Engineer: The target is the bacterial transcriptional regulator MntR: MTRPPAAHRPDEGVDAEIHAEAHHKTREARRTELVEDYVELIAELIDRDGEARQVEIARRLGVAQPTVAKMLKRLSEDGLVHQRPYRGIFLTEAGHRLAEACHSRHEIVEAFLRAIGVSDAVARHDAEGIEHHVSQETLDAFARHVAAQVN

The starting nanobody, numbered sequentially along its chain, is: QVQLQESGGGSVQPGGSLTLSCAASGYTFNRLSMGWFRQAPGKENEGVAAISSFNGFPTYADSVKGRFTISRDNAKDTVYLRMNSLKPEDTAIYYCASGFLFGDFNFVVVYWGQGTQVTVSS

Co-folded model of the target and the binder:
Amino acid sequence: MTRPPAAHRPDEGVDAEIHAEAHHKTREARRTELVEDYVELIAELIDRDGEARQVEIARRLGVAQPTVAKMLKRLSEDGLVHQRPYRGIFLTEAGHRLAEACHSRHEIVEAFLRAIGVSDAVARHDAEGIEHHVSQETLDAFARHVAAQVN
Amino acid sequence: QVQLQESGGGSVQPGGSLTLSCAASGYTFNRLSMGWFRQAPGKENEGVAAISSFNGFPTYADSVKGRFTISRDNAKDTVYLRMNSLKPEDTAIYYCASGFLFGDFNFVVVYWGQGTQVTVSS
Repeated sequence: MTRPPAAHRPDEGVDAEIHAEAHHKTREARRTELVEDYVELIAELIDRDGEARQVEIARRLGVAQPTVAKMLKRLSEDGLVHQRPYRGIFLTEAGHRLAEACHSRHEIVEAFLRAIGVSDAVARHDAEGIEHHVSQETLDAFARHVAAQVN
Repeated sequence: QVQLQESGGGSVQPGGSLTLSCAASGYTFNRLSMGWFRQAPGKENEGVAAISSFNGFPTYADSVKGRFTISRDNAKDTVYLRMNSLKPEDTAIYYCASGFLFGDFNFVVVYWGQGTQVTVSS
């Protein structure tokens, strides 16, 4: 298949720049998702166990403790957690608000999927896959749809 | 269908206390976050306090912080608003709400109660 007269070549500067930007955005999305996963898990552990410990975080996420330690330092620098030597991990007020927002995101997506006829088990599963990838505009629309359906 | 039933409203003198309760029934899905809104005569509806369905973390409007306490009894599906040091400006109809809470008071209400009057006479 021949290209149009302005045919594109491999390794053109414009193509490389577009490719690099796409990789940058993918890495940013993964970082954001990872931060949210940590904060949600920390909030869950505090709520259920009264404490969040680095060992349990590592076990739940399936990663090595040094990996968890590096992320906790980043979360502390971002103002989302407090870390005390030998005492465990606590959320700041900002951390609690982020955990709450992440939970609401999951609940909204799941509720919307059920409202359009998806079964309970499938909606829960699919919400896990979707929740980190929707914009706030979309979430607000989902929430309004759910609210309108029950009223 | 979810129903929200408020109780505990009434009249008190400035400096007095009241506790509002709101019992929720009829949930067919997961429990939602709950909170209280109020509307004073001639004013717009404003958020007072909310409590997360997820981790029980409370949020308060600045005007009530330190004076009001929200709490939730998950076994009874009931939320309470303990109001201390009441002022005439706290006079309003107080509405229980249940819905989706996105951080501070970004609260998309799904269910409203019918309201209960709180009057603080000077």

Analyst: All structures and binding effects here are computed estimates, with no experimental test behind them.

Engineer: What happens with Phe100→Val, Phe102→Ser and Val110→Gly in CDR3? Phe100 lies against the target's Glu107 and Ile108, Phe102 against its Ser104 and Ile108, and Val110 against its Ala147.

Analyst: This mutant is predicted to weaken binding, and it has no reliable docked arrangement. All three side chains shrink, probably leaving too little nonpolar surface to cover the target's helices.

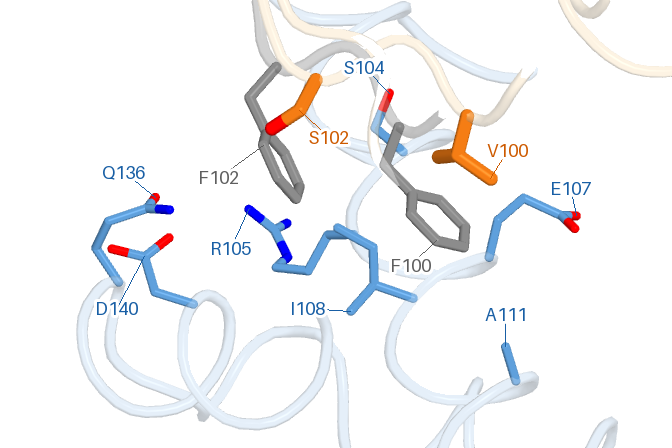
Phe100→Val and Phe102→Ser near target Ser104, Glu107 and Ile108, with old side chains gray, new ones orange and target residues blue. Only one of the repeated predictions is pictured each time, with dashes for its possible hydrogen bonds; the text counts only contacts that most of the models share.

Engineer: How about Phe54→Asn, Phe100→Asp, Asp104→Glu and Val110→Leu? Phe54, in CDR2, covers the target's Ala43, Ala99 and His103, while Asp104 forms a salt bridge with its Arg97.

Analyst: Together they are predicted to impair binding severely. The placement is too uncertain to read contacts, but losing two rings and putting a negative charge near the target's Glu107 are plausible causes.

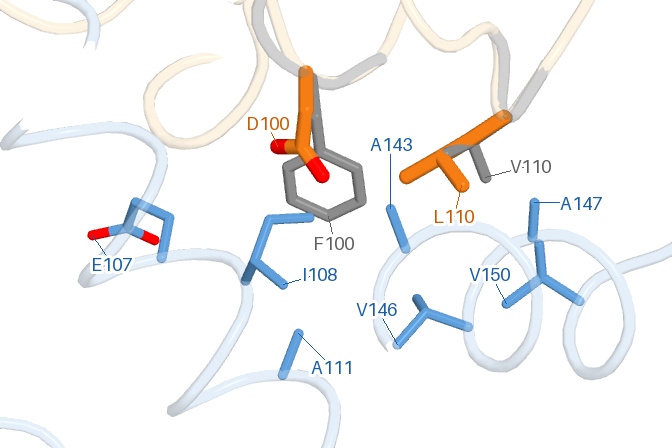
Phe100→Asp and Val110→Leu, overlaid on the parent's pose near target Glu107, Ile108 and Ala147.

Engineer: Take Phe100→Ser, Val110→Gln and Tyr111→Asn. Tyr111 rests on the target's Val150.

Analyst: Weaker binding is predicted, again without a dependable pose. Three residues that met nonpolar parts of the target give way to polar ones, which may prefer to stay in water.

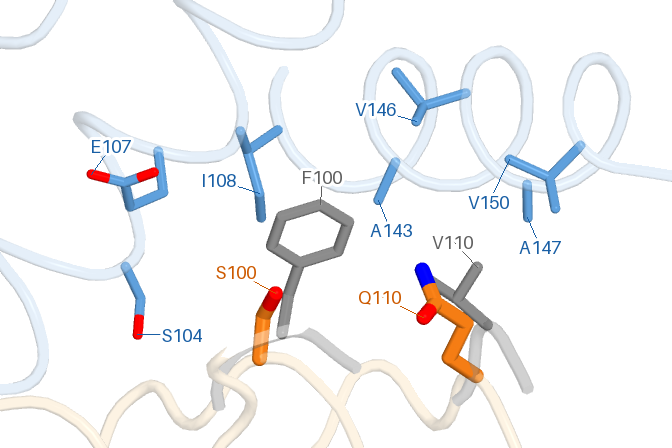
Phe100→Ser and Val110→Gln near target Ile108, Ala143 and Ala147.

Engineer: And Val110→Gln with Asn30→Gln and Asn106→Lys? Asn30, in CDR1, hydrogen-bonds to the target's Glu107, and Asn106 grazes its Gln136.

Analyst: Predicted binding is about unchanged. Gln30 only brushes the target's Glu107 and Ala111, Lys106 has no lasting contact, and Gln110 skims its Ala143, Val146 and Ala147. These positions seem forgiving, which shifts suspicion for the previous mutant toward the loss of Phe100 or Tyr111.

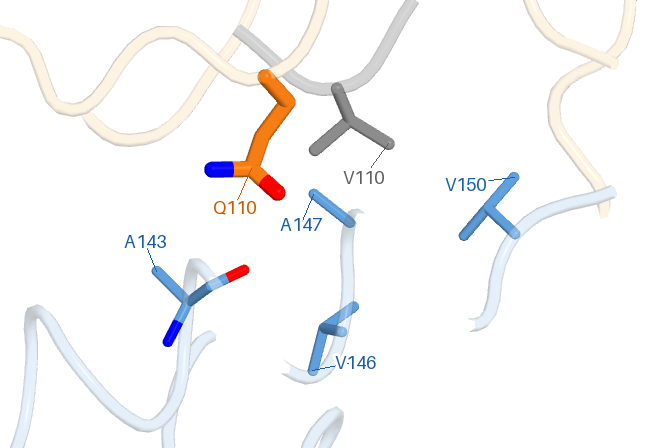
Val110→Gln beside target Ala143, Val146 and Ala147.

Engineer: What of Phe100→Tyr, Gly103→Tyr and Val110→Ile? Gly103 lightly touches the target's Arg97 and Ala101.

Analyst: The prediction shows no real change in binding. Tyr100 keeps the ring's contacts and adds the target's Ser104, Tyr103 lies against its Arg97, Leu98 and Ala101, and Ile110 stays on its Ala147. The target's Glu107 trades the hydrogen bond from binder Asn30 for a salt bridge with binder Arg31. Tyrosine appears to fit at 100, but the extra contacts bring no net gain.

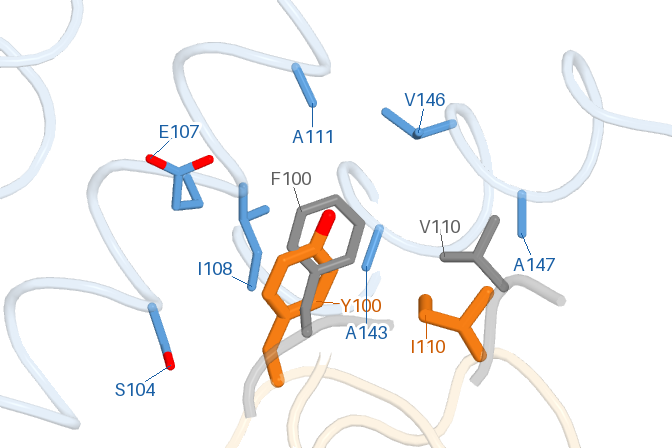
Phe100→Tyr and Val110→Ile near target Ser104, Glu107, Ile108 and Ala147.

Engineer: Consider Leu101→Tyr, Phe102→Asp and Val110→Thr. Leu101 leans on the target's Glu100, and its backbone hydrogen-bonds to the target's Ser104.

Analyst: That combination is predicted to impair binding. Tyr101 still meets the target's Glu100, but the backbone bond is gone. Asp102 leaves the target's Ser104 and Ile108 for its Ala101, Thr110 makes no stable contact, and binder Ser52 loses its packing against the target's Glu100. A charge at the hydrophobic position 102 may unseat the loop.

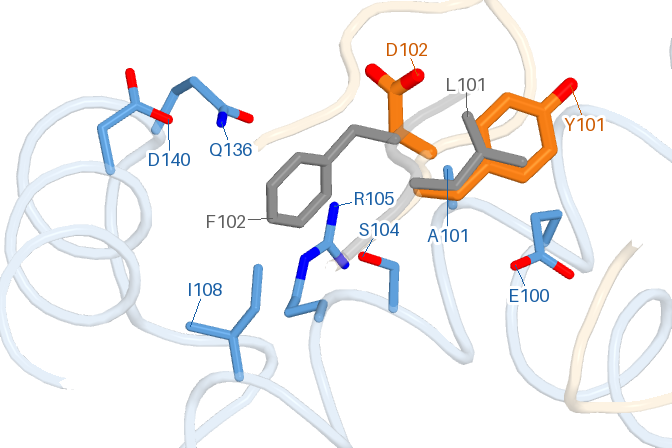
Leu101→Tyr and Phe102→Asp near target Glu100, Ala101, Ser104 and Ile108.

Engineer: What do Phe57→Asp, Phe100→Ser and Phe102→Tyr do? Phe57, in CDR2, sits against the target's Glu93 and His96.

Analyst: They are predicted to weaken binding greatly, and no trustworthy pose emerges. Rings disappear from two loops at once, and Asp57 could be repelled by the target's Glu93. The effect of Tyr102 cannot be separated out.

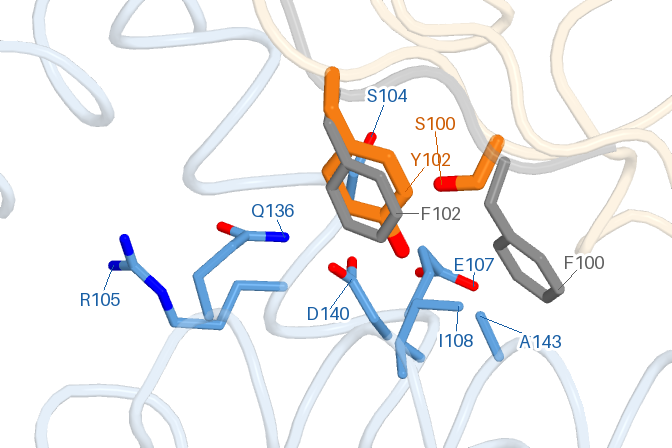
Phe100→Ser and Phe102→Tyr, overlaid on the parent's pose near target Ser104, Glu107 and Ile108.

Engineer: Suppose the swaps are Phe102→Met, Val108→Ile and Tyr111→Arg. The binder's Val108 contacts the target's Ala143.

Analyst: This mutant is predicted to improve binding and becomes the parent sequence. Met102 lightly touches the target's Ala101, Ser104, Ile108, Gln136 and Leu139, binder Ile108 stays on the target's Ala143, and Arg111 just reaches its Asn151. Flexible methionine may fit between the helices more easily, but the contacts hardly explain the gain. Binder Asn30 loses its hydrogen bond, Val110 loses its packing, and Arg31 approaches the target's like-charged Arg114.

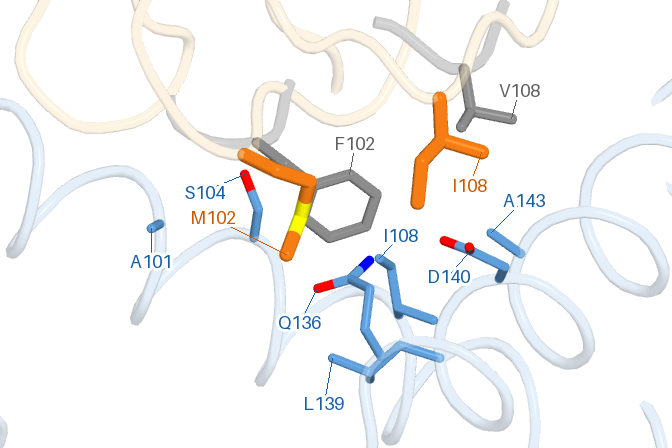
Phe102→Met and Val108→Ile near target Ser104, Ile108, Leu139 and Ala143.

Engineer: What if Ile108→Val reverses one of those, alongside Asn30→Thr and Ser53→Gly? Asn30 now has no regular partner, and Ser53 grazes the target's His103.

Analyst: Binding is predicted to stay much the same, so the parent sequence stands. Val108 still meets the target's Ala143, while Thr30 and Gly53 hold no steady contacts. Binder Val110 regains the target's Ala147, and Arg31 moves away from its Arg114. The extra carbon of binder Ile108 probably matters little.

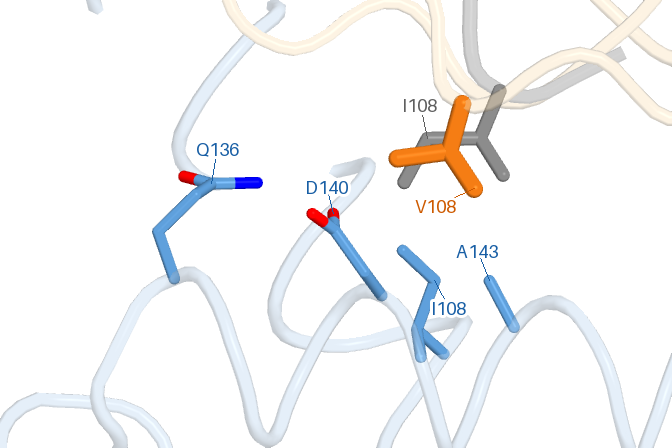
Ile108→Val beside target Asp140 and Ala143.

Engineer: How do Tyr27→Glu, Ser53→Ala, Pro58→Leu and Phe100→Leu fare? Tyr27, in CDR1, brushes the target's Val150, and Pro58 has no consistent contact. Phe100 now covers the target's Glu107, Ile108 and Val146.

Analyst: The set is predicted to impair binding sharply, leaving the docking uncertain. Leucine is hydrophobic, so position 100 may need a ring specifically. Replacing the rigid Pro58 could also disturb CDR2.

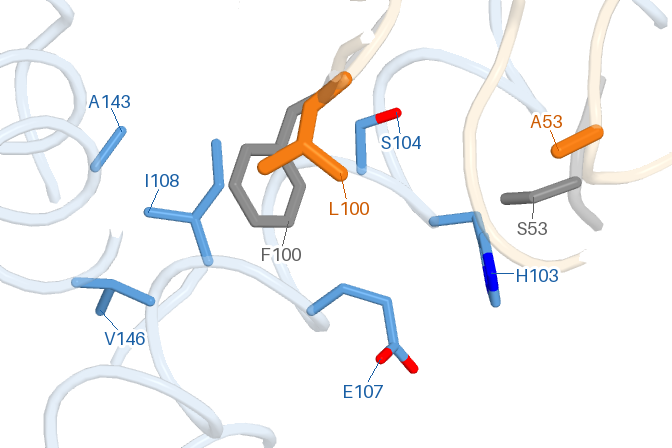
Phe100→Leu and Ser53→Ala near target His103, Glu107, Ile108 and Val146.

Engineer: What about Arg31→Asp, Leu101→Lys and Asp104→Tyr? Arg31 pairs with the target's Glu107 but lies near its Arg114. Leu101 has its original contacts, and Asp104 now only skims the target's Arg97.

Analyst: These swaps are predicted to weaken binding. Lys101 keeps the backbone bond and gains a salt bridge to the target's Glu100, and Tyr104 lies along its Arg97. However, Asp31 cannot pair with the target's Glu107, and binder Phe54 loses a contact with its Glu40. The new bridge may not repay the cost of taking lysine out of water.

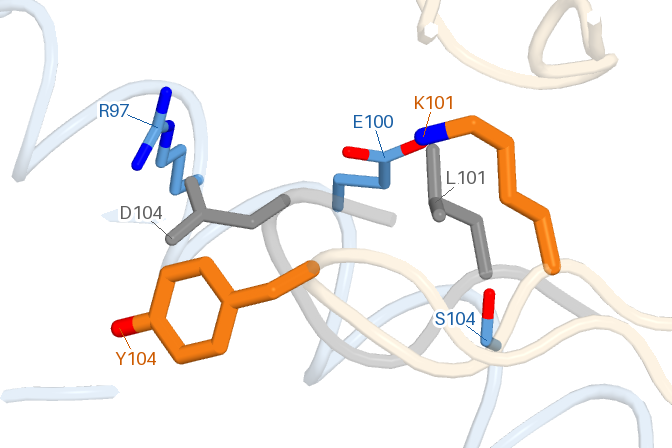
Leu101→Lys and Asp104→Tyr near target Arg97, Glu100 and Ser104.

Engineer: And Phe54→Met, Met102→Ile and Arg111→Thr? In this parent, Phe54 spans the target's Glu40, Ala43, Glu44, Ala99 and His103, while Met102 and Arg111 touch only lightly.

Analyst: The prediction is for impaired binding. Met54 keeps only the target's Glu40 and His103, Ile102 settles on its Ile108, and Thr111 still grazes its Asn151. Uncovering the two target alanines may be costly, as may exchanging methionine's reach at 102 for a branched side chain.

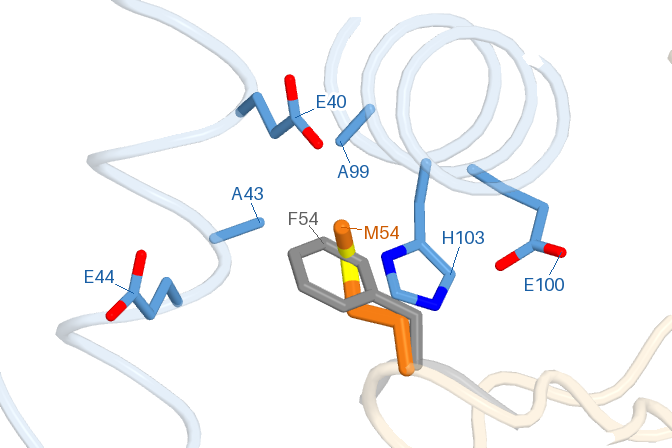
Phe54→Met among target Glu40, Ala43, Ala99 and His103.

Engineer: Take Arg31→Lys, Phe54→Leu, Phe57→Tyr and Asp104→Gly. Phe57 still touches the target's Glu93 and His96, and the others sit as just described.

Analyst: This group is predicted to strengthen binding, making it the new parent sequence. Leu54 covers the target's Ala43, Ala99 and His103, Tyr57 rests on its His96, and Gly104 brushes its Arg97 and Glu100. Binder Met102 settles against the target's Ser104. Lys31 lacks the salt bridge here and remains near the target's Arg114. Leucine may suit the alanine patch, though no single swap can take the credit.

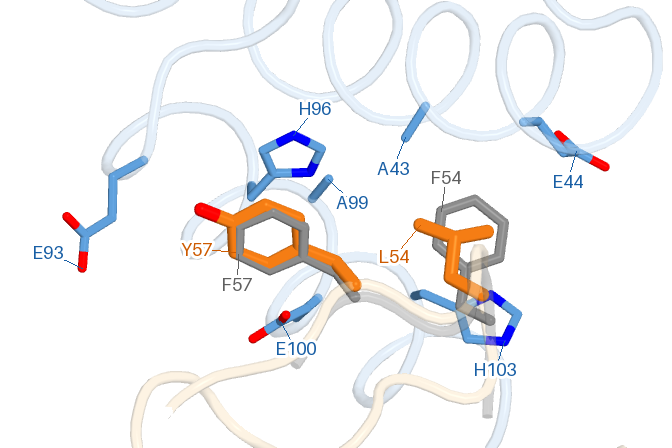
Phe54→Leu and Phe57→Tyr near target Ala43, His96, Ala99 and His103.

Engineer: What follows from Tyr57→His, Thr59→Asp, Leu101→Ile and Val110→Glu? Thr59 grazes the target's Glu100, Val110 now contacts its Val150, and Tyr57 and Leu101 sit as before.

Analyst: They are predicted to weaken binding substantially. Yet His57 and Ile101 preserve the old contacts, and Asp59 gains a salt bridge to the target's Arg97. The new acids are plausible causes, since Asp59 also approaches the target's Glu93, and Glu110 puts a charge against its nonpolar Ala147.

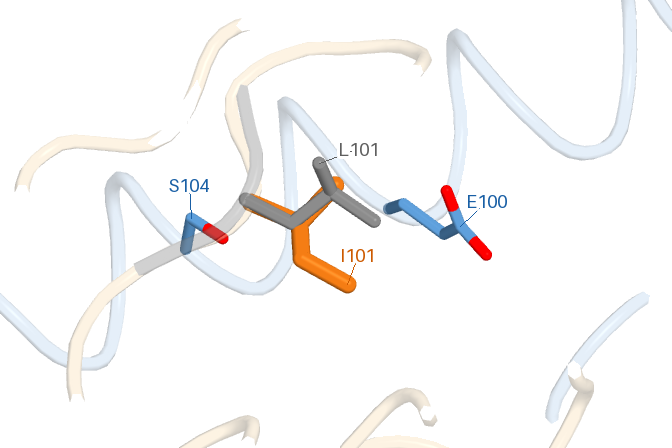
Leu101→Ile beside target Glu100 and Ser104.

Engineer: How about Phe100→Tyr, Val110→Leu and Arg111→Trp? Phe100 lies on the target's Glu107 and Ile108, Val110 on its Val150, and Arg111 just reaches its Asn151.

Analyst: Improved binding is predicted, and this becomes the parent sequence. Tyr100 adds the target's Ser104 and Ala143, Leu110 covers its Ala143 and Ala147, and Trp111 covers its Ala147 and Val150. Binder Ile108 shifts from the target's Ala143 to its Asp140. Larger hydrophobic side chains probably bury more of this helix face. Tyr100 also appeared in a neutral mutant, so it may not be enough alone.

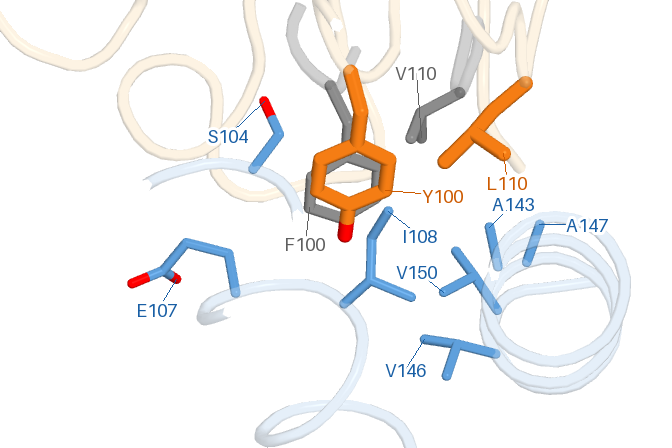
Phe100→Tyr and Val110→Leu near target Ser104, Ile108, Ala143 and Ala147.

Engineer: And Tyr57→Phe, Tyr100→Glu, Gly104→Ala and Ile108→Thr? Tyr57 contacts the target's His96, Gly104 brushes its Arg97, and Tyr100 and binder Ile108 sit as you just said.

Analyst: That mutant is predicted to impair binding heavily, with no credible pose. Glu100 in the binder is the likeliest cause, because it replaces the ring with a negative charge beside the target's Glu107.

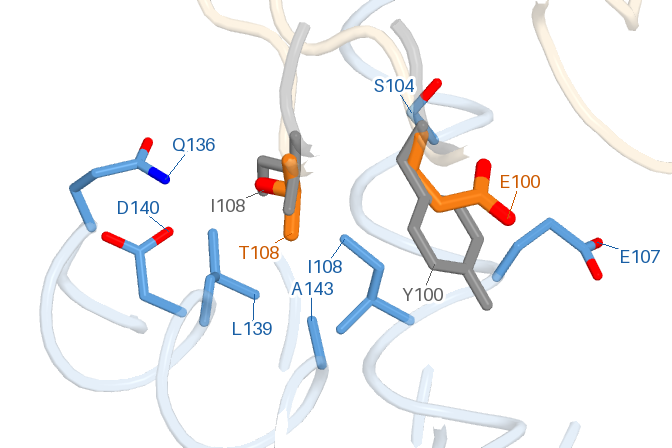
Tyr100→Glu and Ile108→Thr near target Glu107, Ile108 and Asp140.

Engineer: Which design is best overall?

Analyst: The one carrying Arg31→Lys, Phe54→Leu, Phe57→Tyr, Phe100→Tyr, Phe102→Met, Asp104→Gly, Val108→Ile, Val110→Leu and Tyr111→Trp. It is predicted to bind far more strongly than the start, with moderate confidence in its interface. Its sequence is: QVQLQESGGGSVQPGGSLTLSCAASGYTFNKLSMGWFRQAPGKENEGVAAISSLNGYPTYADSVKGRFTISRDNAKDTVYLRMNSLKPEDTAIYYCASGYLMGGFNFIVLWWGQGTQVTVSS

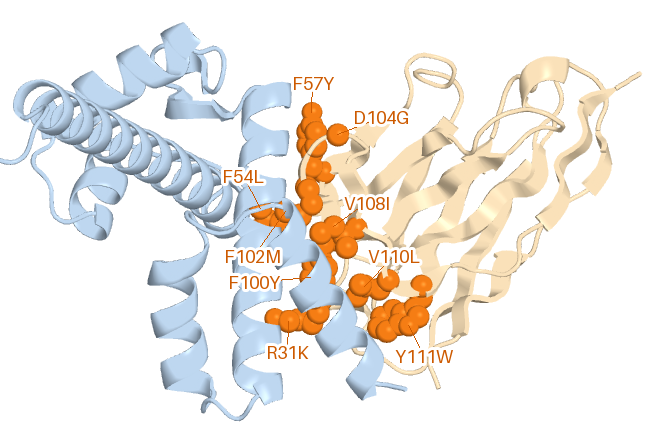
The final complex, with MntR pale blue, the nanobody pale orange and side chains that differ from the start as orange spheres.

Engineer: What does this target want from a binder?

Analyst: The predictions favor an aromatic ring at binder position 100, over the target's Glu107 and Ile108. Every mutant without one loses a reliable pose, although each has other swaps too. Beside it, they favor Leu101, with its backbone bond to the target's Ser104, and a flexible, nonpolar Met102.

Two flanking patches also favor nonpolar cover. Binder Leu54 meets the target's Ala43, Ala99 and His103, with an aromatic residue at 57 on its His96. Binder Leu110 and Trp111 cover the target's Ala143, Ala147 and Val150.

Salt bridges look secondary. Binder Lys31 pairs with the target's Glu107 in the final model, but gaining a bridge does not ensure stronger predicted binding. The predictions argue against small or polar replacements for the contact rings, and especially against new acidic side chains near the target's Glu93 and Glu107 or on its nonpolar patches.